Client: The target is a DUF4364 family protein: MLDSTYSLYKLIILYMLKKVSFPLTSTQISDLIISQKYTSYFHLQEVLHEMETSNLLTTYSKNHMTYYKITDAGLQTIEYFKNEISPEIRKEISGYLDLHSYQMRSEASTFAEYYKDGDSDYIVSCVAREGNQTLIELKLTVPTKSAAETLAENWKRKSQETYEAIMKILM

The starting nanobody, numbered sequentially, is: QVQLVESGGGLVQAGGSLRLSCAASGIIYRIDIMAWYRQDPGKQRALVARIDSDGITKYDDSVKGRFTISRDNAKNTVHLQMNSLKPEDTAVYYCNAHVLRPLIAYWGQGTQVTVSS

Folding the sequences together gives this model.
């Protein structure tokens, strides 16, 4: 039972990665799997590690984020074993991805980090990219760690709107 | 403890033949798929051929008609007969075994195949 549950999680991850056709972060993978009863963050990390060790996934770092990308071996695995995922689960995954794939791709192209500068202030560095080209990079000084965290989190959701607003104001 | 050992690689002239063999040991689970992958420098491994326990095969289009995969389930061995070799078949070839329960893939160390023109 437990081994079958881990195999199903691995197949679901392979299925979603095949469907979106681009690398995903651990957070993006877990957001889809939140409907999985009893799945913890610790268990997901164990599953992803085992999949990487088996060369079903590879990882890379970009902009201080770790991304998971399906390999050809992973593609062959899900192609052969797709029917081990129930039709109901496959429909649920596809429906989620139909609604969210553009946002997921956009989130992979944006990032923010913050660091302390000097005695008391924080600097938030916000970047948005289109392909390999940076569209905008902002550095904002804020007085507290809480403000820095809020800005960095909001950048991930609002970067396009912010870029457009800046262009409208300055053009 | 788990070992996949490839053999049969080497240097061969274009138009020639090689037979790759792989023996899997130490795998306690039923092996659902055995396969050969190949890797060019700077690229990820790509499927060449696979065979399941019922003998159903799949081949990459570039090798259909030239390569034949076969498997001995009792010995957990897989073979790749490579005929009419071309310089573009030059690569490191990896043996692979897939187990569904638990979902795990095992890999050999790789064997070099070089096809000279």
């Amino acid at each position: 039972m437990l081994d079958s549950t881990y195999s199903l999680y691995k197949l679901i991850i392979l299925y979603m990665l095949k469907k979106v056709s681009f690398p995903l972060t651990s957070t993006q993978i877990s957001d889809l799997i939140i409907s999985q009863k009893y799945t913890s963050y610790f268990h997901l990390q164990e599953v992803l590690h085992e999949m990487e060790t088996s060369n079903l996934l590879t990882t890379y770092s970009k902009n201080h984020m770790t991304y998971y990308k399906i390999t050809d071996a992973g593609l062959q695995t899900i192609e052969y074993f797709k029917n081990e995922i129930s039709p109901e689960i496959r429909k649920e995954i596809s429906g989620y991805l139909d609604l969210h794939s553009y946002q997921m791709r956009s989130e992979a192209s944006t990032f923010a980090e913050y660091y302390k500068d000097g005695d008391s202030d924080y600097i938030v560095s916000c970047v948005a990219r289109e392909g390999n080209q940076t569209l905008i990079e902002l550095k904002l000084t804020v007085p507290t760690k809480s403000a820095a965290e809020t800005l960095a989190e909001n950048w991930k959701r609002k970067s396009q709107e912010t870029y457009e607003a800046i262009m409208k104001i300055l053009m | 403890q788990v070992q996949l050992v490839e053999s049969g690689g080497g240097l061969v002239q274009a138009g020639g033949s090689l037979r790759l063999s792989c023996a899997a040991s130490g795998i306690i689970y039923r092996i659902d798929i055995m396969a050969w992958y190949r890797q060019d420098p700077g690229k990820q491994r790509a499927l060449v051929a696979r065979i399941d326990s019922d003998g159903i095969t799949k081949y990459d289009d570039s090798v259909k008609g030239r390569f034949t995969i076969s498997r001995d389930n009792a010995k957990n061995t897989v073979h790749l007969q490579m005929n009419s070799l071309k310089p573009e078949d030059t690569a490191v070839y990896y043996c692979n075994a897939h187990v569904l329960r638990p979902l795990i893939a095992y890999w050999g160390q790789g064997t070099q195949v070089t096809v000279s023109s």

Consultant: Every structure and binding effect we discuss is computed, not measured.

Client: Suppose the binder gets L to T at position 100. L100 rests against target F81 and E84, its backbone hydrogen-bonding to S7. What happens to binding?

Consultant: It probably weakens sharply, and no reliable pose emerges. Threonine may be too short and polar to cover F81.

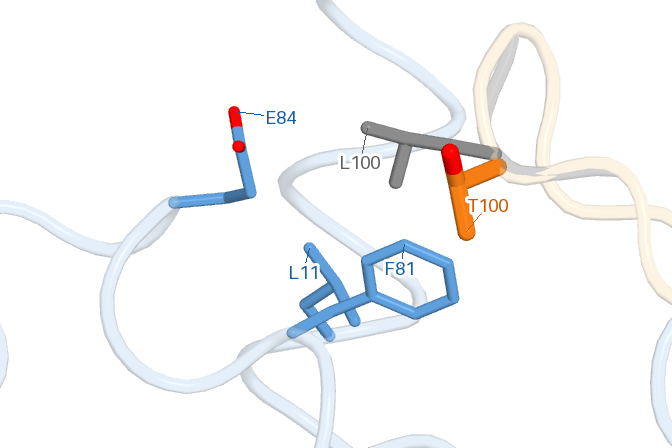
L to T at position 100 is overlaid on the parent's pose, old side chain gray, new orange, and target L11, F81 and E84 blue. Each close-up shows one of several predicted models, with close polar atoms joined by dashes; the text follows the consensus of the predictions, so the two can differ.

Client: Binder R50 and D52 touch target Y80, while L103 nestles among S7, K10, L11, T77 and F81. Is the binder improved by R to H at position 50, D to E at 52 and L to F at 103?

Consultant: It appears not; predicted binding is far worse, with no dependable pose. Phenylalanine might crowd its pocket, but any of the three could be responsible.

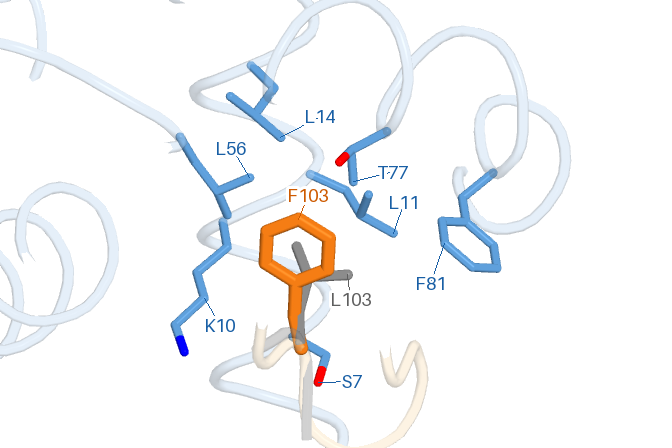
L to F at position 103 is overlaid on the parent's pose near target K10, L11 and F81.

Client: Binder D32 touches target F81, and K58 bonds to Q76 and E79. With D to L at position 32, K to N at 58 and L to M at 103, in that same pocket, would it lose grip?

Consultant: Yes, its modelled grip loosens greatly, and its placement is uncertain. Losing K58's salt bridge to E79 may contribute, though nothing isolates it.

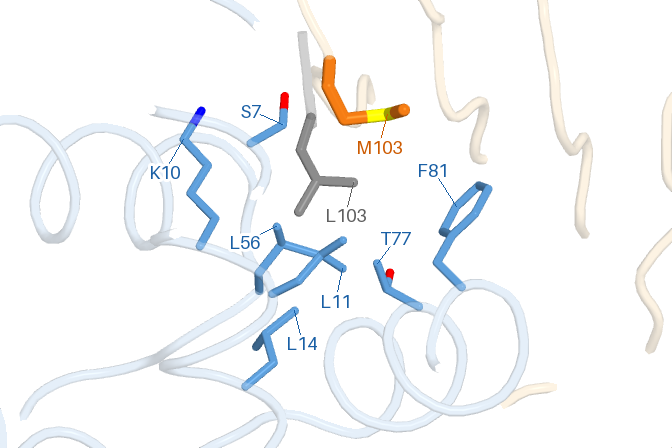
L to M at position 103 is overlaid on the parent's pose near target K10, L11 and F81.

Client: Binder I104 only grazes target K10, E50 and S54. Tell me whether I to H at position 104 leaves binding better or worse than the parent's.

Consultant: Better, by prediction, so this becomes the parent. Histidine settles against E50, perhaps because a polar ring suits that acidic neighbor, although binder A105 loses its backbone hydrogen bond to S54.

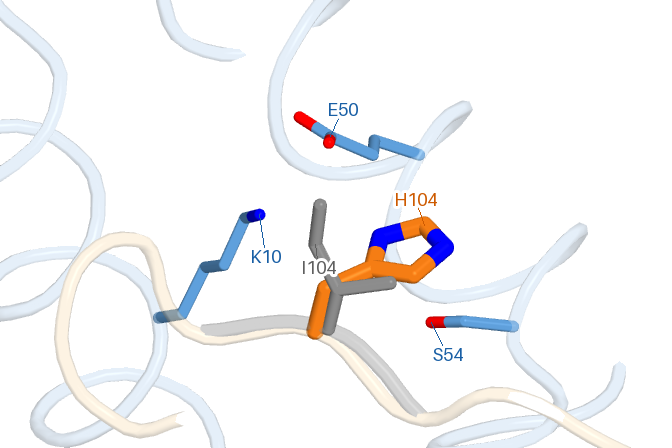
I to H at position 104 appears with target K10, E50 and S54.

Client: Should I expect D to Y at position 32, where aspartate meets target F81, to boost binding?

Consultant: No, expect a steep decline. Without a trustworthy pose, contacts cannot explain it.

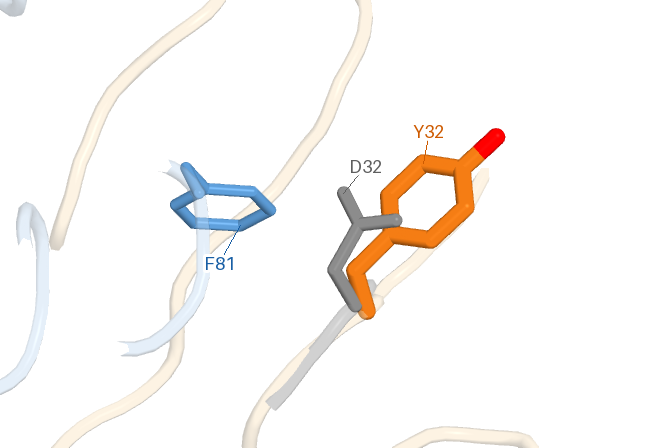
D to Y at position 32 is overlaid on the parent's pose beside target F81.

Client: Suppose we combine Y to D at position 29, R to Y at 101 and H to L at 104. Y29 has no stable contact, R101 forms a salt bridge with target E84, and H104 touches E50. What happens?

Consultant: Binding probably weakens greatly, with no settled pose. The lost charge pair is one suspect, but this round cannot separate the mutations.

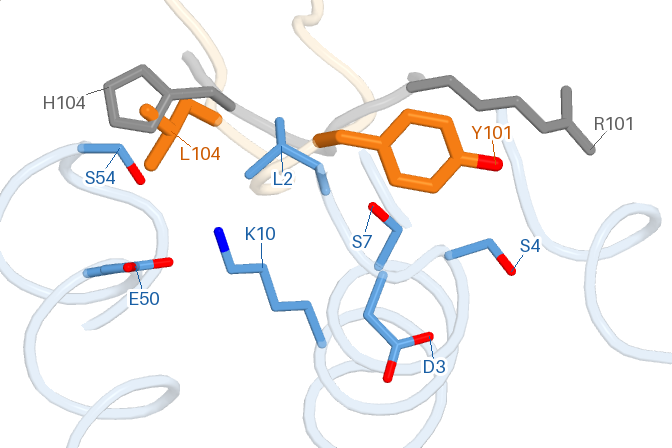
H to L at position 104 and R to Y at 101 appear with target S4, S7 and E50.

Client: Is the binder improved by R to Y at position 101 alone, replacing target E84's salt-bridge partner?

Consultant: It appears not; computed binding falls steeply, and no clear pose forms. This parent may depend on that bridge.

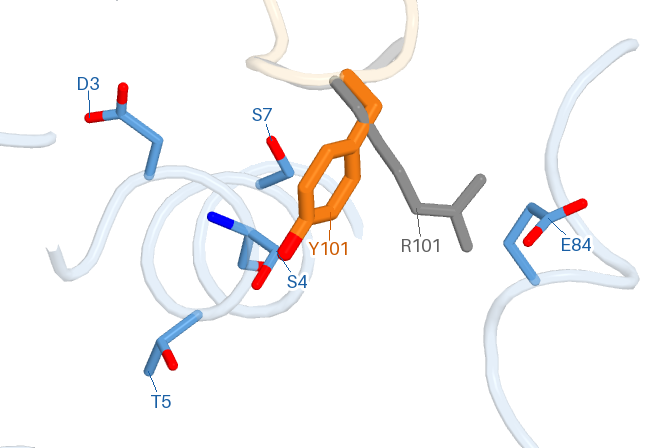
R to Y at position 101 is overlaid on the parent's pose near target S4, S7 and E84.

Client: Binder Y29 still lacks a steady partner, I33 touches target Y80 and F81, and R50 now bonds to Q76 and E79 while lying against Y80. Would Y to F at position 29, I to V at 33 and R to N at 50 cost grip?

Consultant: Yes, predicted grip loosens greatly. F29 stays unengaged, V33 keeps Y80 but loses F81, and N50 merely brushes Q76. The shorter side chains at 33 and 50 plausibly lack reach, and asparagine has no charge to pair with E79.

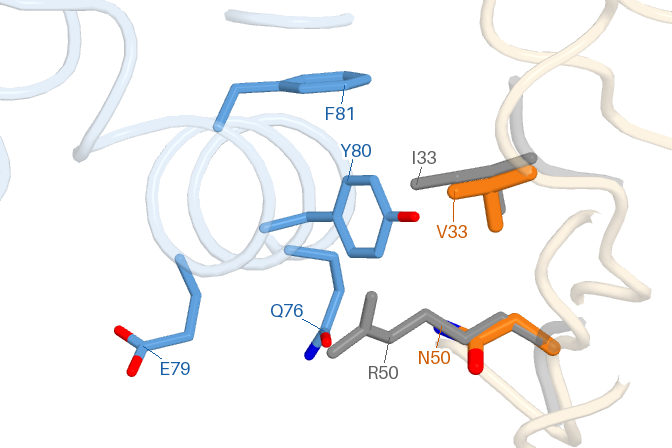
R to N at position 50 and I to V at 33 appear with target Q76, E79, Y80 and F81.

Client: Binder D32 touches target F81, H98 hydrogen-bonds to T77, and H104 meets E50. Tell me whether D to Y at position 32, H to I at 98 and H to L at 104 leave binding better or worse.

Consultant: Better, as modelled, and all three carry forward. Y32 lies against Y80 and F81, I98 skims T77 and F81, and L104 keeps E50. Binder Y37, R50 and A105 gain contacts with target D72, Q76 and S54, respectively. Since Y32 alone fares badly, it may need more nonpolar company around F81, but no single mutation earns the credit.

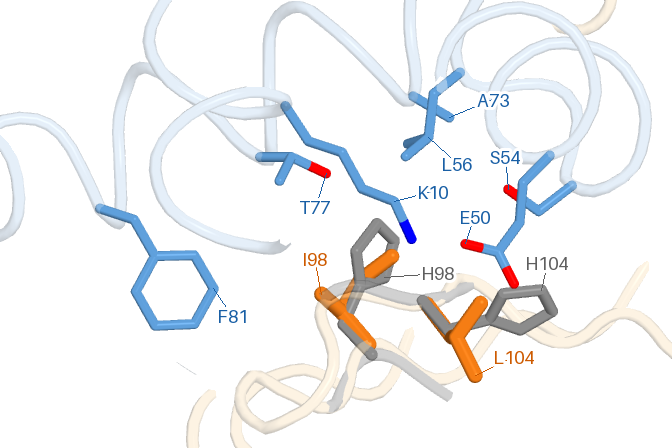
H to L at position 104 and H to I at 98 appear with target E50, T77 and F81.

Client: Should I expect a boost from Y to L at position 32, replacing the ring against target Y80 and F81?

Consultant: No, expect a large decline, with no convincing pose. In this parent, leucine may fit those aromatic residues less well than a flat ring does.

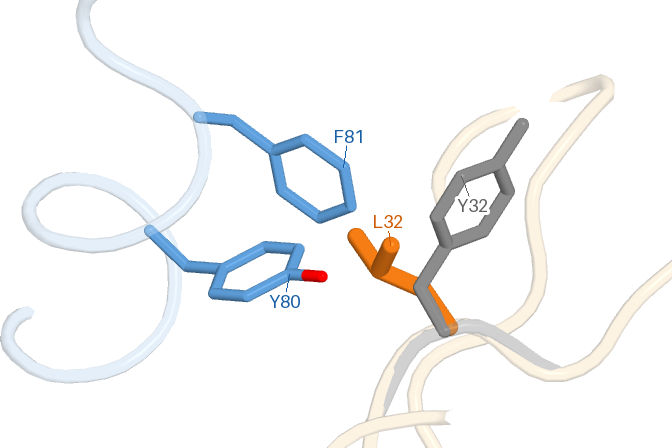
Y to L at position 32 is overlaid on the parent's pose beside target Y80 and F81.

Client: Suppose R to Y at position 101 enters this parent, where arginine still pairs with target E84. What happens to binding?

Consultant: It is predicted to improve, and the mutation is kept. Tyrosine hydrogen-bonds to E84 and leans on S4 and S7. It hurts the earlier parent, so the changes at 32, 98 and 104 may make the salt bridge dispensable. Binder L103 does lose touch with F81.

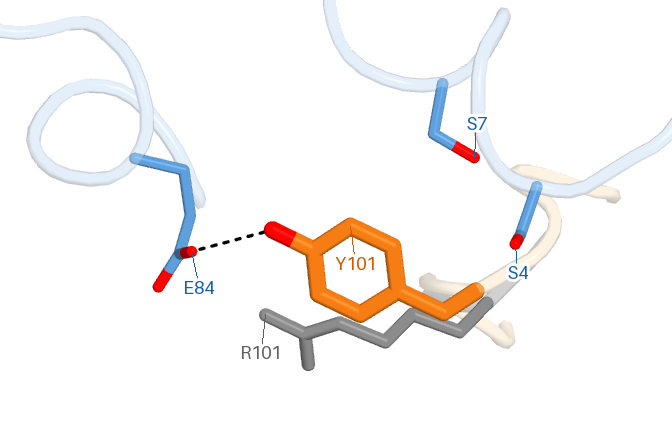
R to Y at position 101 appears with target S4, S7 and E84.

Client: Is the binder improved by S to I at position 53, which has no lasting target contact?

Consultant: It appears not; predicted binding hardly changes, so the parent stays. Isoleucine finds no partner either.

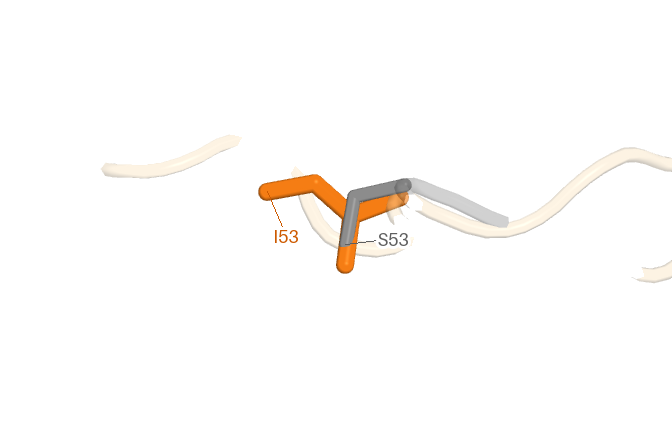
S to I at position 53 appears with no target residue close enough to draw.

Client: Would V to T at position 99, also without steady contact, loosen its grip?

Consultant: No, expected grip stays about the same. Threonine remains unengaged, and although binder L103 regains target F81, the parent stands.

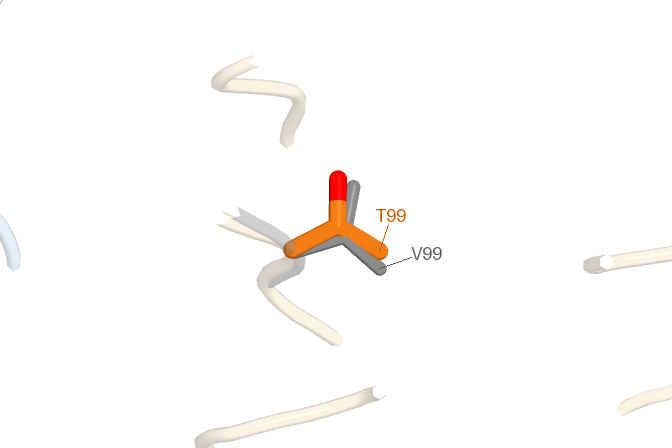
V to T at position 99 appears with no target residue nearby.

Client: Binder L104 now touches target M1 and E50. Tell me whether L to V at position 104 is better or worse.

Consultant: Neither; computed binding looks about equal, and leucine stays. Valine only grazes S54, suggesting those contacts matter little here.

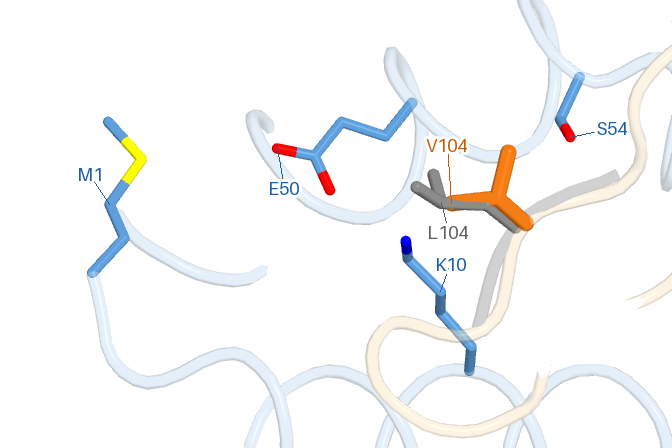
L to V at position 104 appears with target M1, K10, E50 and S54.

Client: Should I expect a boost from D to G at position 54, a binder residue without consistent contact?

Consultant: No, expect no real change, and the parent remains. Glycine engages nothing, and binder R50 loses its hydrogen bond to target Q76's backbone at little apparent cost.

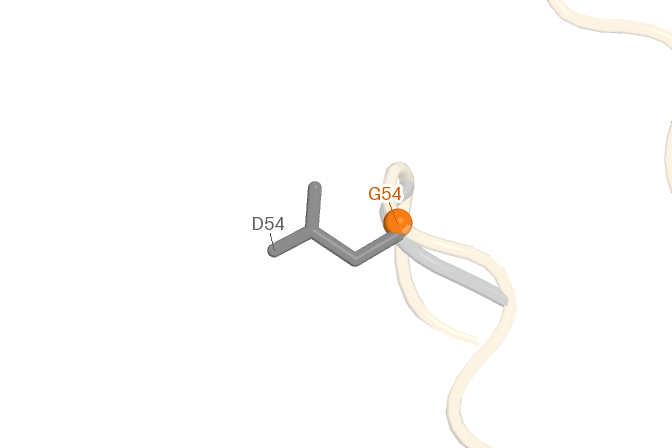
D to G at position 54 appears without any neighboring target residue.

Client: Suppose we make I to F at position 33, R to Y at 50 and P to H at 102. I33 touches target Y80, R50 hydrogen-bonds to Q76, and P102 skims L2, S4 and S7. What happens?

Consultant: Binding probably weakens severely, leaving no credible pose. Bulky rings may crowd Y80, or losing proline may relax the CDR3 loop; the cause is unresolved.

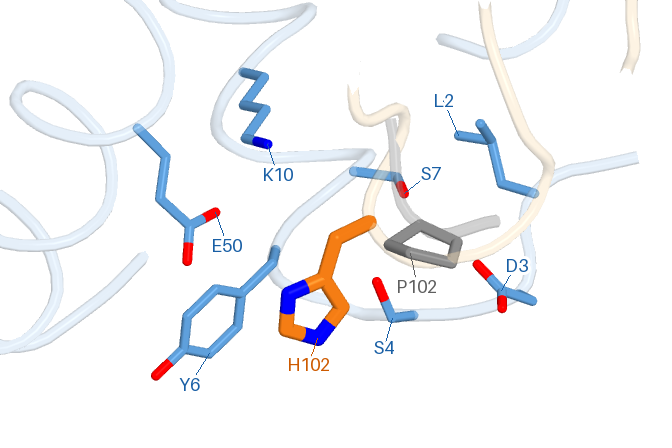
P to H at position 102 appears with target L2, S4 and S7.

Client: Which design is best overall?

Consultant: The current parent, predicted to bind far better than the start. It carries D to Y at position 32, H to I at 98, R to Y at 101 and I to L at 104: QVQLVESGGGLVQAGGSLRLSCAASGIIYRIYIMAWYRQDPGKQRALVARIDSDGITKYDDSVKGRFTISRDNAKNTVHLQMNSLKPEDTAVYYCNAIVLYPLLAYWGQGTQVTVSS

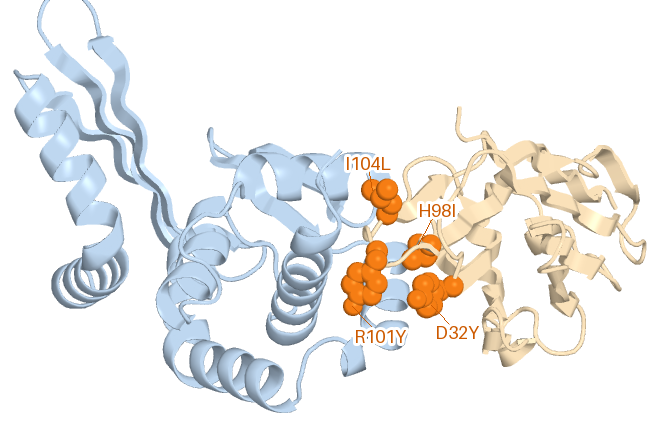
The final complex shows the target pale blue, the binder pale orange and the changed side chains as orange spheres.

Client: What does this target want from a binder?

Consultant: The predictions favor aromatic and nonpolar cover over target Y80 and F81, from binder Y32, I33, I98 and L100. Beside it, the best design keeps polar R50, D52 and K58 bonding to target Q76, Y80 and E79, while framework Y37, L47 and W107 hold the area around target D72 and A73. In CDR3, the predictions favor retaining leucine at 103 against target S7, K10 and L11, with tyrosine at 101 reaching E84. Position 104 accepts leucine or valine.

They disfavor threonine at 100, leucine at 32, and the combinations that replace R50 or L103, while the mutations at 53, 54 and 99 offer nothing. Context matters too: Y32 is favored only in the company of I98 and L104, and Y101 only once all three are present.